The target is a GCN5-related N-acetyltransferase from Aquitalea.

Target sequence: MTIIIRPANYQDVPALTALTEEMGYPSDSQALSERLTMLLGSPDLHQLWVAEIEGEVAGWLHAFWRPLLESPAAVEIGGLAVGLRWRRRGAGRALVHVAERWARTKGATTVTLRAAIHRDEAPDFYQHQGYQLSPGQKTFRKQLGDTH

Starting binder: SIILAVYLGGNPEVAFFESADEMAAYLSKLFPSFTPEEIKAMFEEFVREAAEEDEDFDLEEVASELYDELERRR

Predicted complex (target, then binder):
Amino acid sequence: MTIIIRPANYQDVPALTALTEEMGYPSDSQALSERLTMLLGSPDLHQLWVAEIEGEVAGWLHAFWRPLLESPAAVEIGGLAVGLRWRRRGAGRALVHVAERWARTKGATTVTLRAAIHRDEAPDFYQHQGYQLSPGQKTFRKQLGDTH
Amino acid sequence: SIILAVYLGGNPEVAFFESADEMAAYLSKLFPSFTPEEIKAMFEEFVREAAEEDEDFDLEEVASELYDELERRR
């Protein structure tokens, strides 16, 4: 079974919308298209790939360049989705492989992710690819833009 | 199963295959002047040559060299 990894494009919006809804983030295709435009507009900072199997978009991965003041720059996997009908066919591994190659071209020494983005068997999937669990972190959030 | 990564057209596409047979069948469609058997034989020769030069050769690099050779002979 052949898996093709390629950059996402605007023709993928219907498939990306369906896959993103399936992973638990409902959005209409117009909103997703606007976010896609933002990502594709900064290819030095963001990459979005799709996996094609038998001519169908089976999954996607978003990676981004993350320089930090206090530690070496890294690439972070911002999201990974593989359609339920395409699970366990190697699409996720192929997507991660391409992200790791991109990270090397950026000069990053690490690729990171946060498990909360992936709601399934993510620890086993990533550990089989050489990823190690790091100490936990707390996430704080504040909504901006509201007025009293 | 074996996953071979082949960089098509120098980026941005990458193809992944479970075997050399699958790779050869796919590439023969891109390069119709070559049969799958010819492509597989070329790949195996490239692998033999790489292994003789460096025991720890990079199979992805060899597969990409195969793609480049097919492109040159198109």

Every structure and outcome here is a computed view of the interface, and none is a laboratory measurement.

## Round 1: Position 12

Problem: What happens when the binder's loop residue Pro12 is changed to Gly?

Solution: The calculation favors it, so this variant becomes the parent sequence, the design on which further substitutions are made. Pro12 rests against target Pro7, whereas Gly12 only grazes target Ile5, Arg6 and Pro7. A more flexible loop may be worth more than the lost packing.

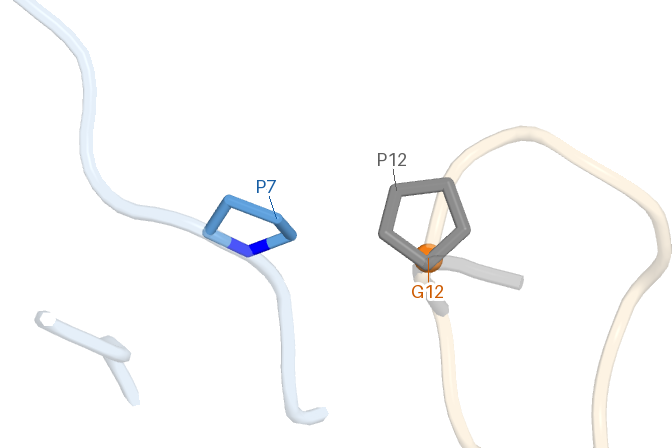
Binder Pro12 to Gly beside target Pro7, with the old side chain gray, the new residue orange and the target blue. The close-ups each come from a single predicted structure, whose polar contacts are dashed; the description keeps to bonds found in a majority of the models.

## Round 2: Position 26

Problem: How does Tyr26 to Gln, in the binder's first helix, fare?

Solution: It is strongly disfavored, and Tyr26 stays. The tyrosine lies against target Thr2 and Ile4, but glutamine hardly reaches Thr2. Binder Glu18 also loses its hydrogen bond to the target's Met1 backbone, suggesting that the broad ring helps seat the target's N-terminal segment.

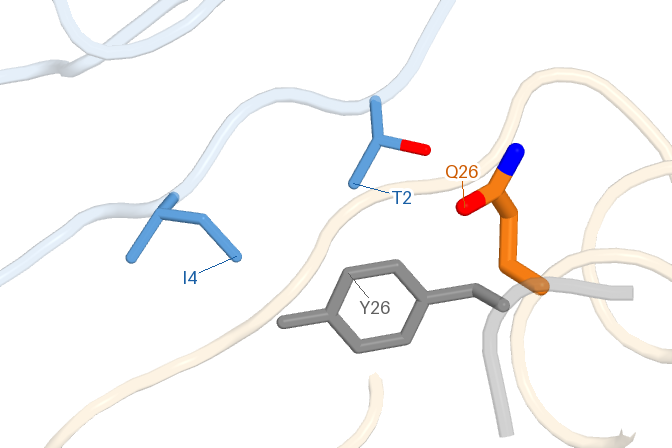
Binder Tyr26 to Gln, with target Thr2 and Ile4.

## Round 3: Position 15

Problem: What comes of Ala15 to Val in the binder's second strand?

Solution: The calculation disfavors it, so alanine remains. Ala15 brushes target Ile3 and Ile4, while valine presses against Ile4. The added contact does not explain the setback, though a branched side chain might crowd the neighboring strands.

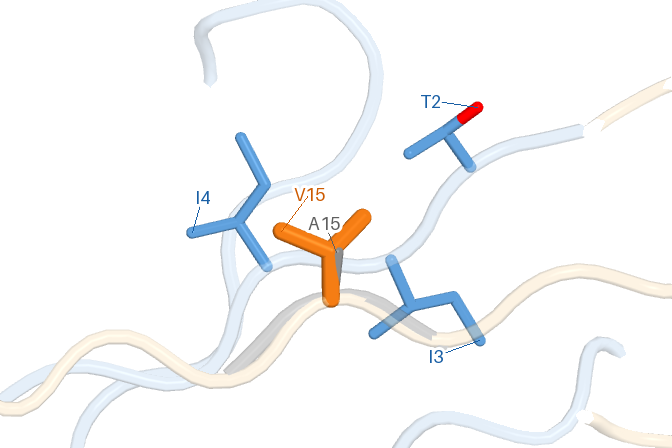
Binder Ala15 to Val, with target Thr2, Ile3 and Ile4.

## Round 4: Position 12

Problem: Back in the binder's loop, what does Gly12 to Val do?

Solution: Valine is disfavored and is dropped. It restores the packing against target Pro7 that proline had and glycine lacks. Both residues that make this contact trail glycine, so small size or backbone freedom probably matters more here.

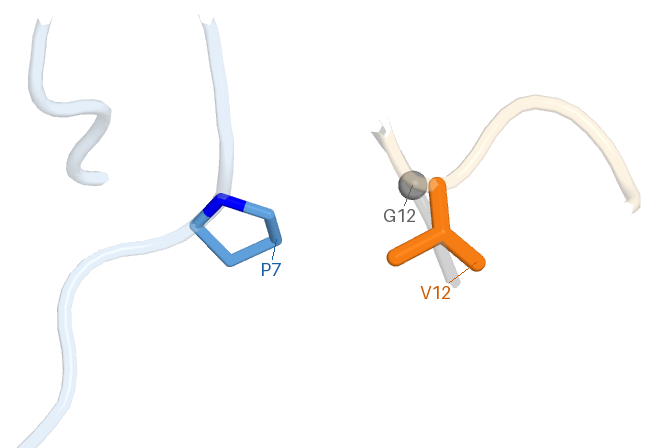
Binder Gly12 to Val, with target Pro7.

## Round 5: Position 17

Problem: How is Phe17 to Leu, in the binder's second strand, received?

Solution: It is disfavored, leaving the parent sequence unchanged. Both side chains contact target Thr2, but with leucine the hydrogen bond from binder Glu18 to the target's Met1 backbone disappears. The flat ring may position that end of the target better.

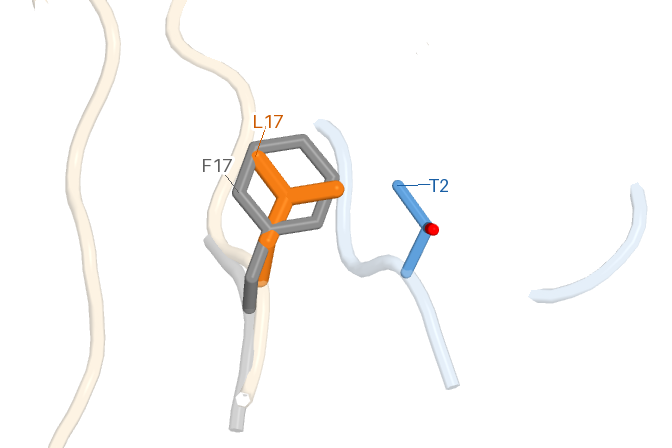
Binder Phe17 to Leu, with target Thr2.

## Round 6: Positions 13, 22 and 26

Problem: What if the binder takes Glu13 to Leu in the loop, plus Glu22 to Tyr and Tyr26 to Ser in the first helix?

Solution: The set is heavily disfavored and discarded. In the parent sequence, Glu13 skims target Ile5 and Arg6, Glu22 touches target Met1 and hydrogen bonds to its backbone, and Tyr26 covers target Thr2 and Ile4. The variant cannot be placed reliably. Disturbing both helix contacts is a plausible cause, but no substitution is isolated.

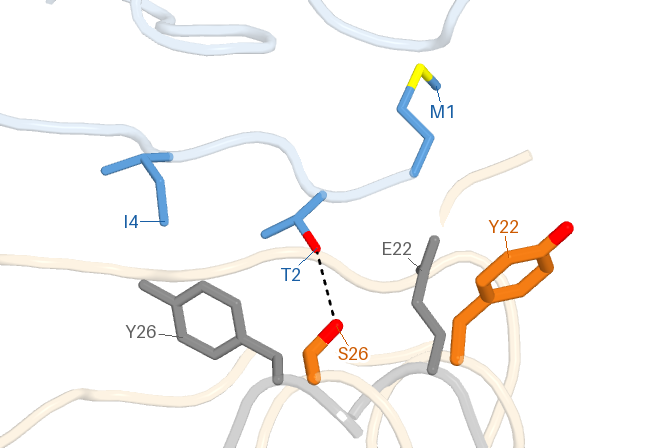
Binder Glu22 to Tyr and Tyr26 to Ser, with target Met1, Thr2 and Ile4.

## Round 7: Position 3

Problem: What follows from Ile3 to Met, in the binder's N-terminal loop?

Solution: Methionine is favored and joins the parent sequence. Ile3 has no consistent contact with the target, whereas Met3 lies against target Arg93, and the backbone of binder Ser1 gains a hydrogen bond to that arginine. A long, unbranched side chain likely reaches the arginine's hydrocarbon stem more easily.

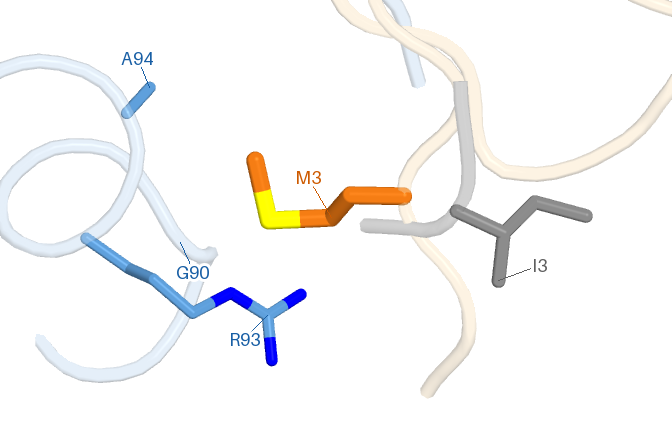
Binder Ile3 to Met, with target Gly90, Arg93 and Ala94.

## Round 8: Positions 3, 16 and 50

Problem: How does the binder respond to Met3 to Thr, Phe16 to Asp in the second strand, and Ala50 to Ser in the second helix?

Solution: The calculation strongly disfavors the trio, and none is kept. No dependable arrangement emerges. In the parent sequence, Met3 meets target Arg93 and Ala50 makes no lasting contact. Phe16 pairs its backbone with target Ile3 and nestles among target Ile5, Ala94, His97 and Val98. Placing a charge in that largely nonpolar patch is the likeliest problem, although it is not tested alone.

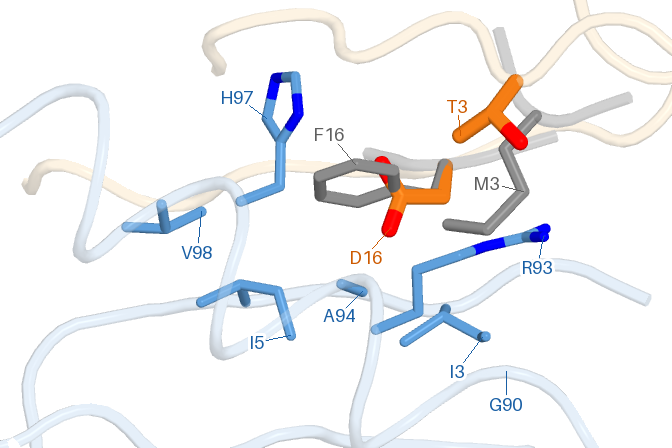
Binder Phe16 to Asp and Met3 to Thr, overlaid on the earlier pose, with target Ile5, Arg93, Ala94, His97 and Val98.

## Round 9: Positions 7, 14 and 18

Problem: What is the effect of Tyr7 to Trp, Val14 to Asn and Glu18 to Ile, all in the binder's strands?

Solution: They are sharply disfavored, and the parent sequence stands. There, Tyr7 leans on target Arg101, Val14 pairs with the target's Ile5 backbone and touches its Val98, and Glu18 bonds to its Met1 backbone. The variant's placement is uncertain, so blame is too. Asparagine may suit a nonpolar strand site poorly, and isoleucine's side chain cannot hydrogen bond.

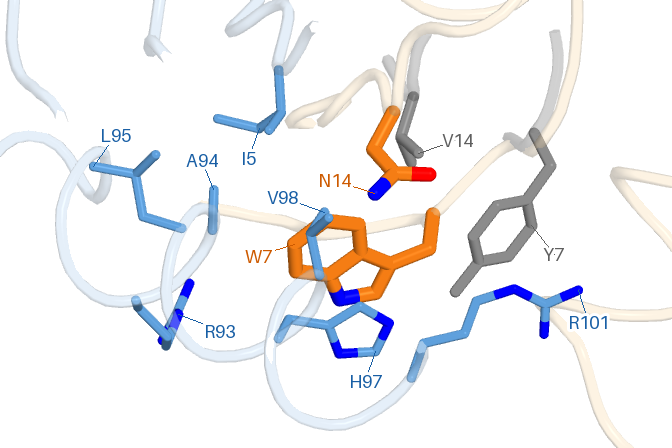
Binder Val14 to Asn and Tyr7 to Trp, overlaid on the earlier pose, with target Ile5, His97, Val98 and Arg101.

## Round 10: Positions 7, 18 and 26

Problem: Where do Tyr7 to Trp, Glu18 to Tyr and Tyr26 to Asn leave the binder?

Solution: This combination is disfavored by a wide margin and set aside. Trp7 keeps the contact with target Arg101, against which binder Glu60 now also packs. Tyr18 hydrogen bonds to the backbone of target Arg89 instead of Met1. Asn26 trades packing against target Thr2 and Ile4 for a hydrogen bond to Thr2, while binder Glu22 loses its bond to that residue's backbone. As in round 2, removing the Tyr26 ring may be costly, even with new polar contacts.

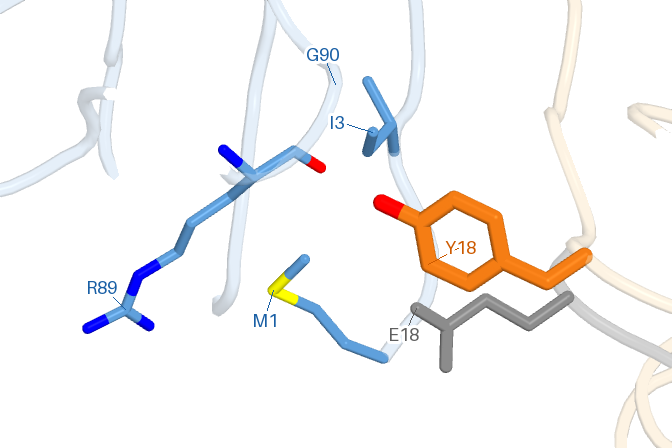
Binder Glu18 to Tyr, with target Met1, Ile3, Arg89 and Gly90.

## Round 11: Position 22

Problem: What does the binder substitution Glu22 to Tyr do alone?

Solution: It is disfavored, so glutamate is retained. Tyrosine still rests on target Met1 but gives up the hydrogen bonds to the backbone of target Met1 and Thr2. A carboxylate seems better matched to this exposed chain end.

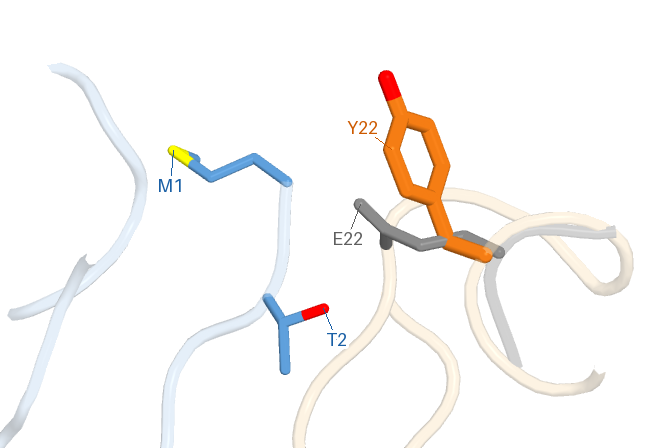
Binder Glu22 to Tyr, with target Met1 and Thr2.

## Round 12: Position 16

Problem: How does Phe16 to Trp, in the binder's second strand, turn out?

Solution: Tryptophan is strongly disfavored, and Phe16 stays. The variant has no trustworthy position on the target. The space framed by target Ile5, Ala94, His97 and Val98 presumably fits a phenyl ring but not the larger indole.

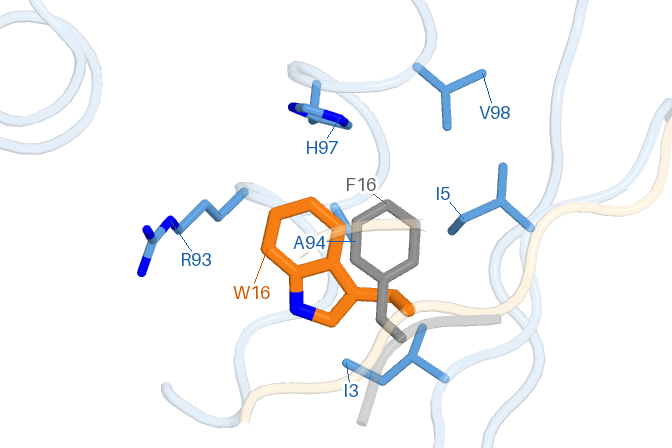
Binder Phe16 to Trp, with target Ile3, Ile5, Ala94, His97 and Val98.

## Round 13: Positions 13, 14 and 18

Problem: What if the binder combines Glu13 to Val, Val14 to Phe and Glu18 to Asp?

Solution: The calculation favors the set, and all three enter the parent sequence. Phe14 keeps the backbone pairing with target Ile5 and the contact with target Val98, and extends to target Arg101, where binder Tyr7 no longer packs. Val13, like glutamate, only skims target Ile4, Ile5 and Arg6, and Asp18 preserves the bond to the target's Met1 backbone. The ring's longer reach may help, but the gain belongs to the group.

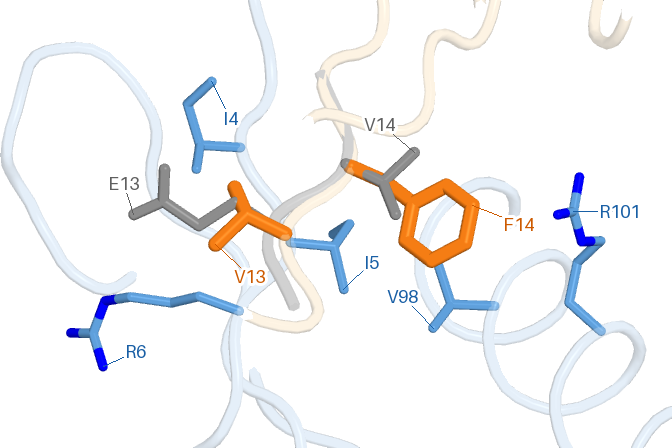
Binder Val14 to Phe and Glu13 to Val, with target Ile4, Ile5, Arg6, Val98 and Arg101.

## Round 14: Positions 12, 14 and 64

Problem: How do Gly12 to Leu, Phe14 to Val and, in the binder's third helix, Ser64 to Ala fare together?

Solution: They are heavily disfavored and not adopted. Val14 holds on to target Ile5 and Val98 but loses Arg101. Leu12 touches target Ile5, Arg6 and Pro7 as lightly as glycine does, and position 64 has no stable contact either way. These modest changes hardly explain so large a drop, though rounds 1 and 4 cast suspicion on replacing glycine.

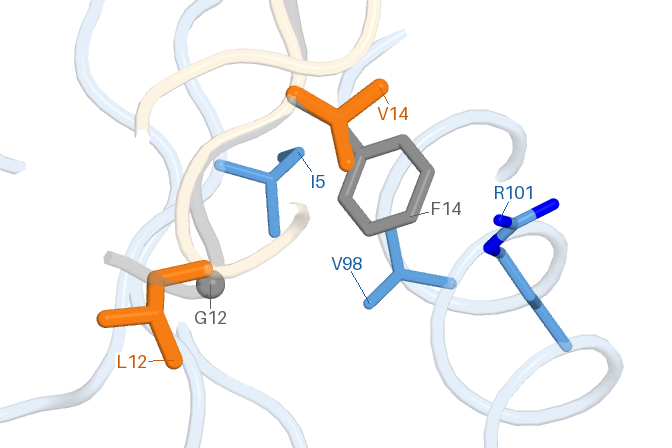
Binder Phe14 to Val and Gly12 to Leu, with target Ile5, Val98 and Arg101.

## Round 15: Position 5

Problem: What results from Ala5 to Pro in the binder's first strand?

Solution: Proline is disfavored, so Ala5 remains. A glancing contact with target His97 becomes closer packing. However, proline lacks an amide hydrogen and restricts the backbone, which may distort the strand.

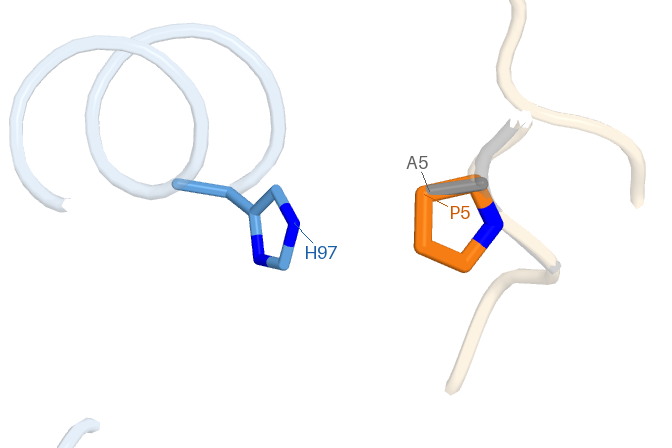
Binder Ala5 to Pro, with target His97.

## Round 16: Positions 6, 14 and 68

Problem: What about Val6 to Met in the binder's first strand, Phe14 to Val, and Asp68 to Glu in its third helix?

Solution: The calculation is essentially indifferent, and the parent sequence is kept. Positions 6 and 68 make no persistent target contact before or after. Val14 again retains target Ile5 and Val98 while losing Arg101. Unless the other substitutions compensate, Phe14 is dispensable, which points further toward Leu12 as the trouble in round 14.

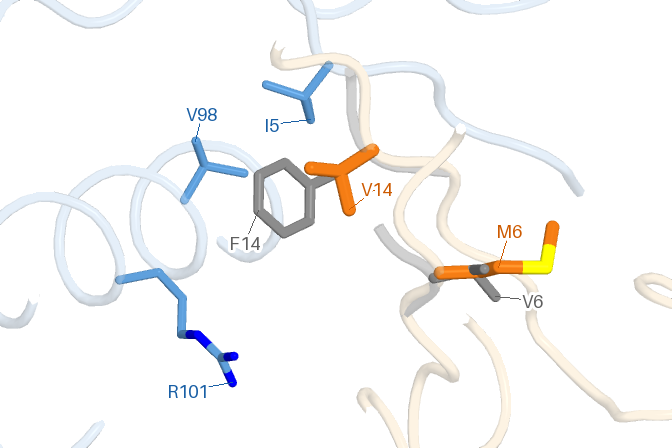
Binder Phe14 to Val and Val6 to Met, with target Ile5, Val98 and Arg101.

## What the predictions favor

The best design carries Ile3 to Met, Pro12 to Gly, Glu13 to Val, Val14 to Phe and Glu18 to Asp. It is strongly favored over the starting binder, and its interface is predicted with confidence.

Final binder: SIMLAVYLGGNGVFAFFDSADEMAAYLSKLFPSFTPEEIKAMFEEFVREAAEEDEDFDLEEVASELYDELERRR

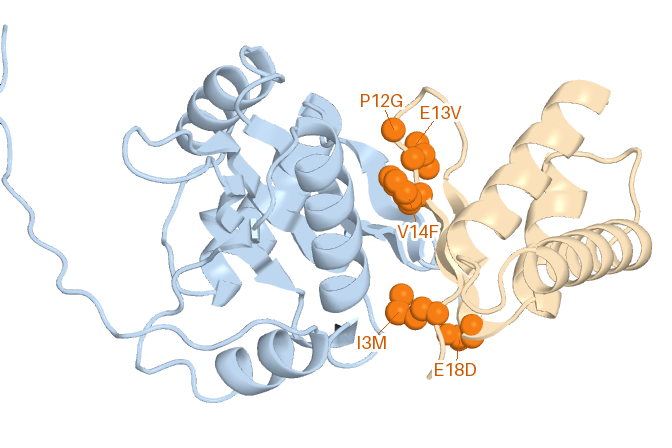
The whole final complex, with the target pale blue, the binder pale orange and side chains that differ from the start as orange spheres.

The predictions favor a binder strand whose positions 14 and 16 pair with the backbone of target Ile5 and Ile3. Position 16 calls for phenylalanine, set among target Ile5, Ala94, His97 and Val98. Position 14 appears to accept either valine or phenylalanine against target Val98.

At the target's N terminus, the preferred binder offers the rings of Phe17 and Tyr26 for packing, with acidic residues at 18 and 22 bonding to the target backbone. Along the target helix, binder Met3 reaches Arg93 and Ala94. Binder Glu60, never varied, hydrogen bonds to target His97 and forms a salt bridge with target Arg101.

The predictions argue against replacing the binder's Gly12, enlarging or charging its position 16, or exchanging its Tyr26 for a smaller polar residue. Extra contact alone is a poor guide: binder Val12, Val15 and Pro5 each add packing, and each is disfavored.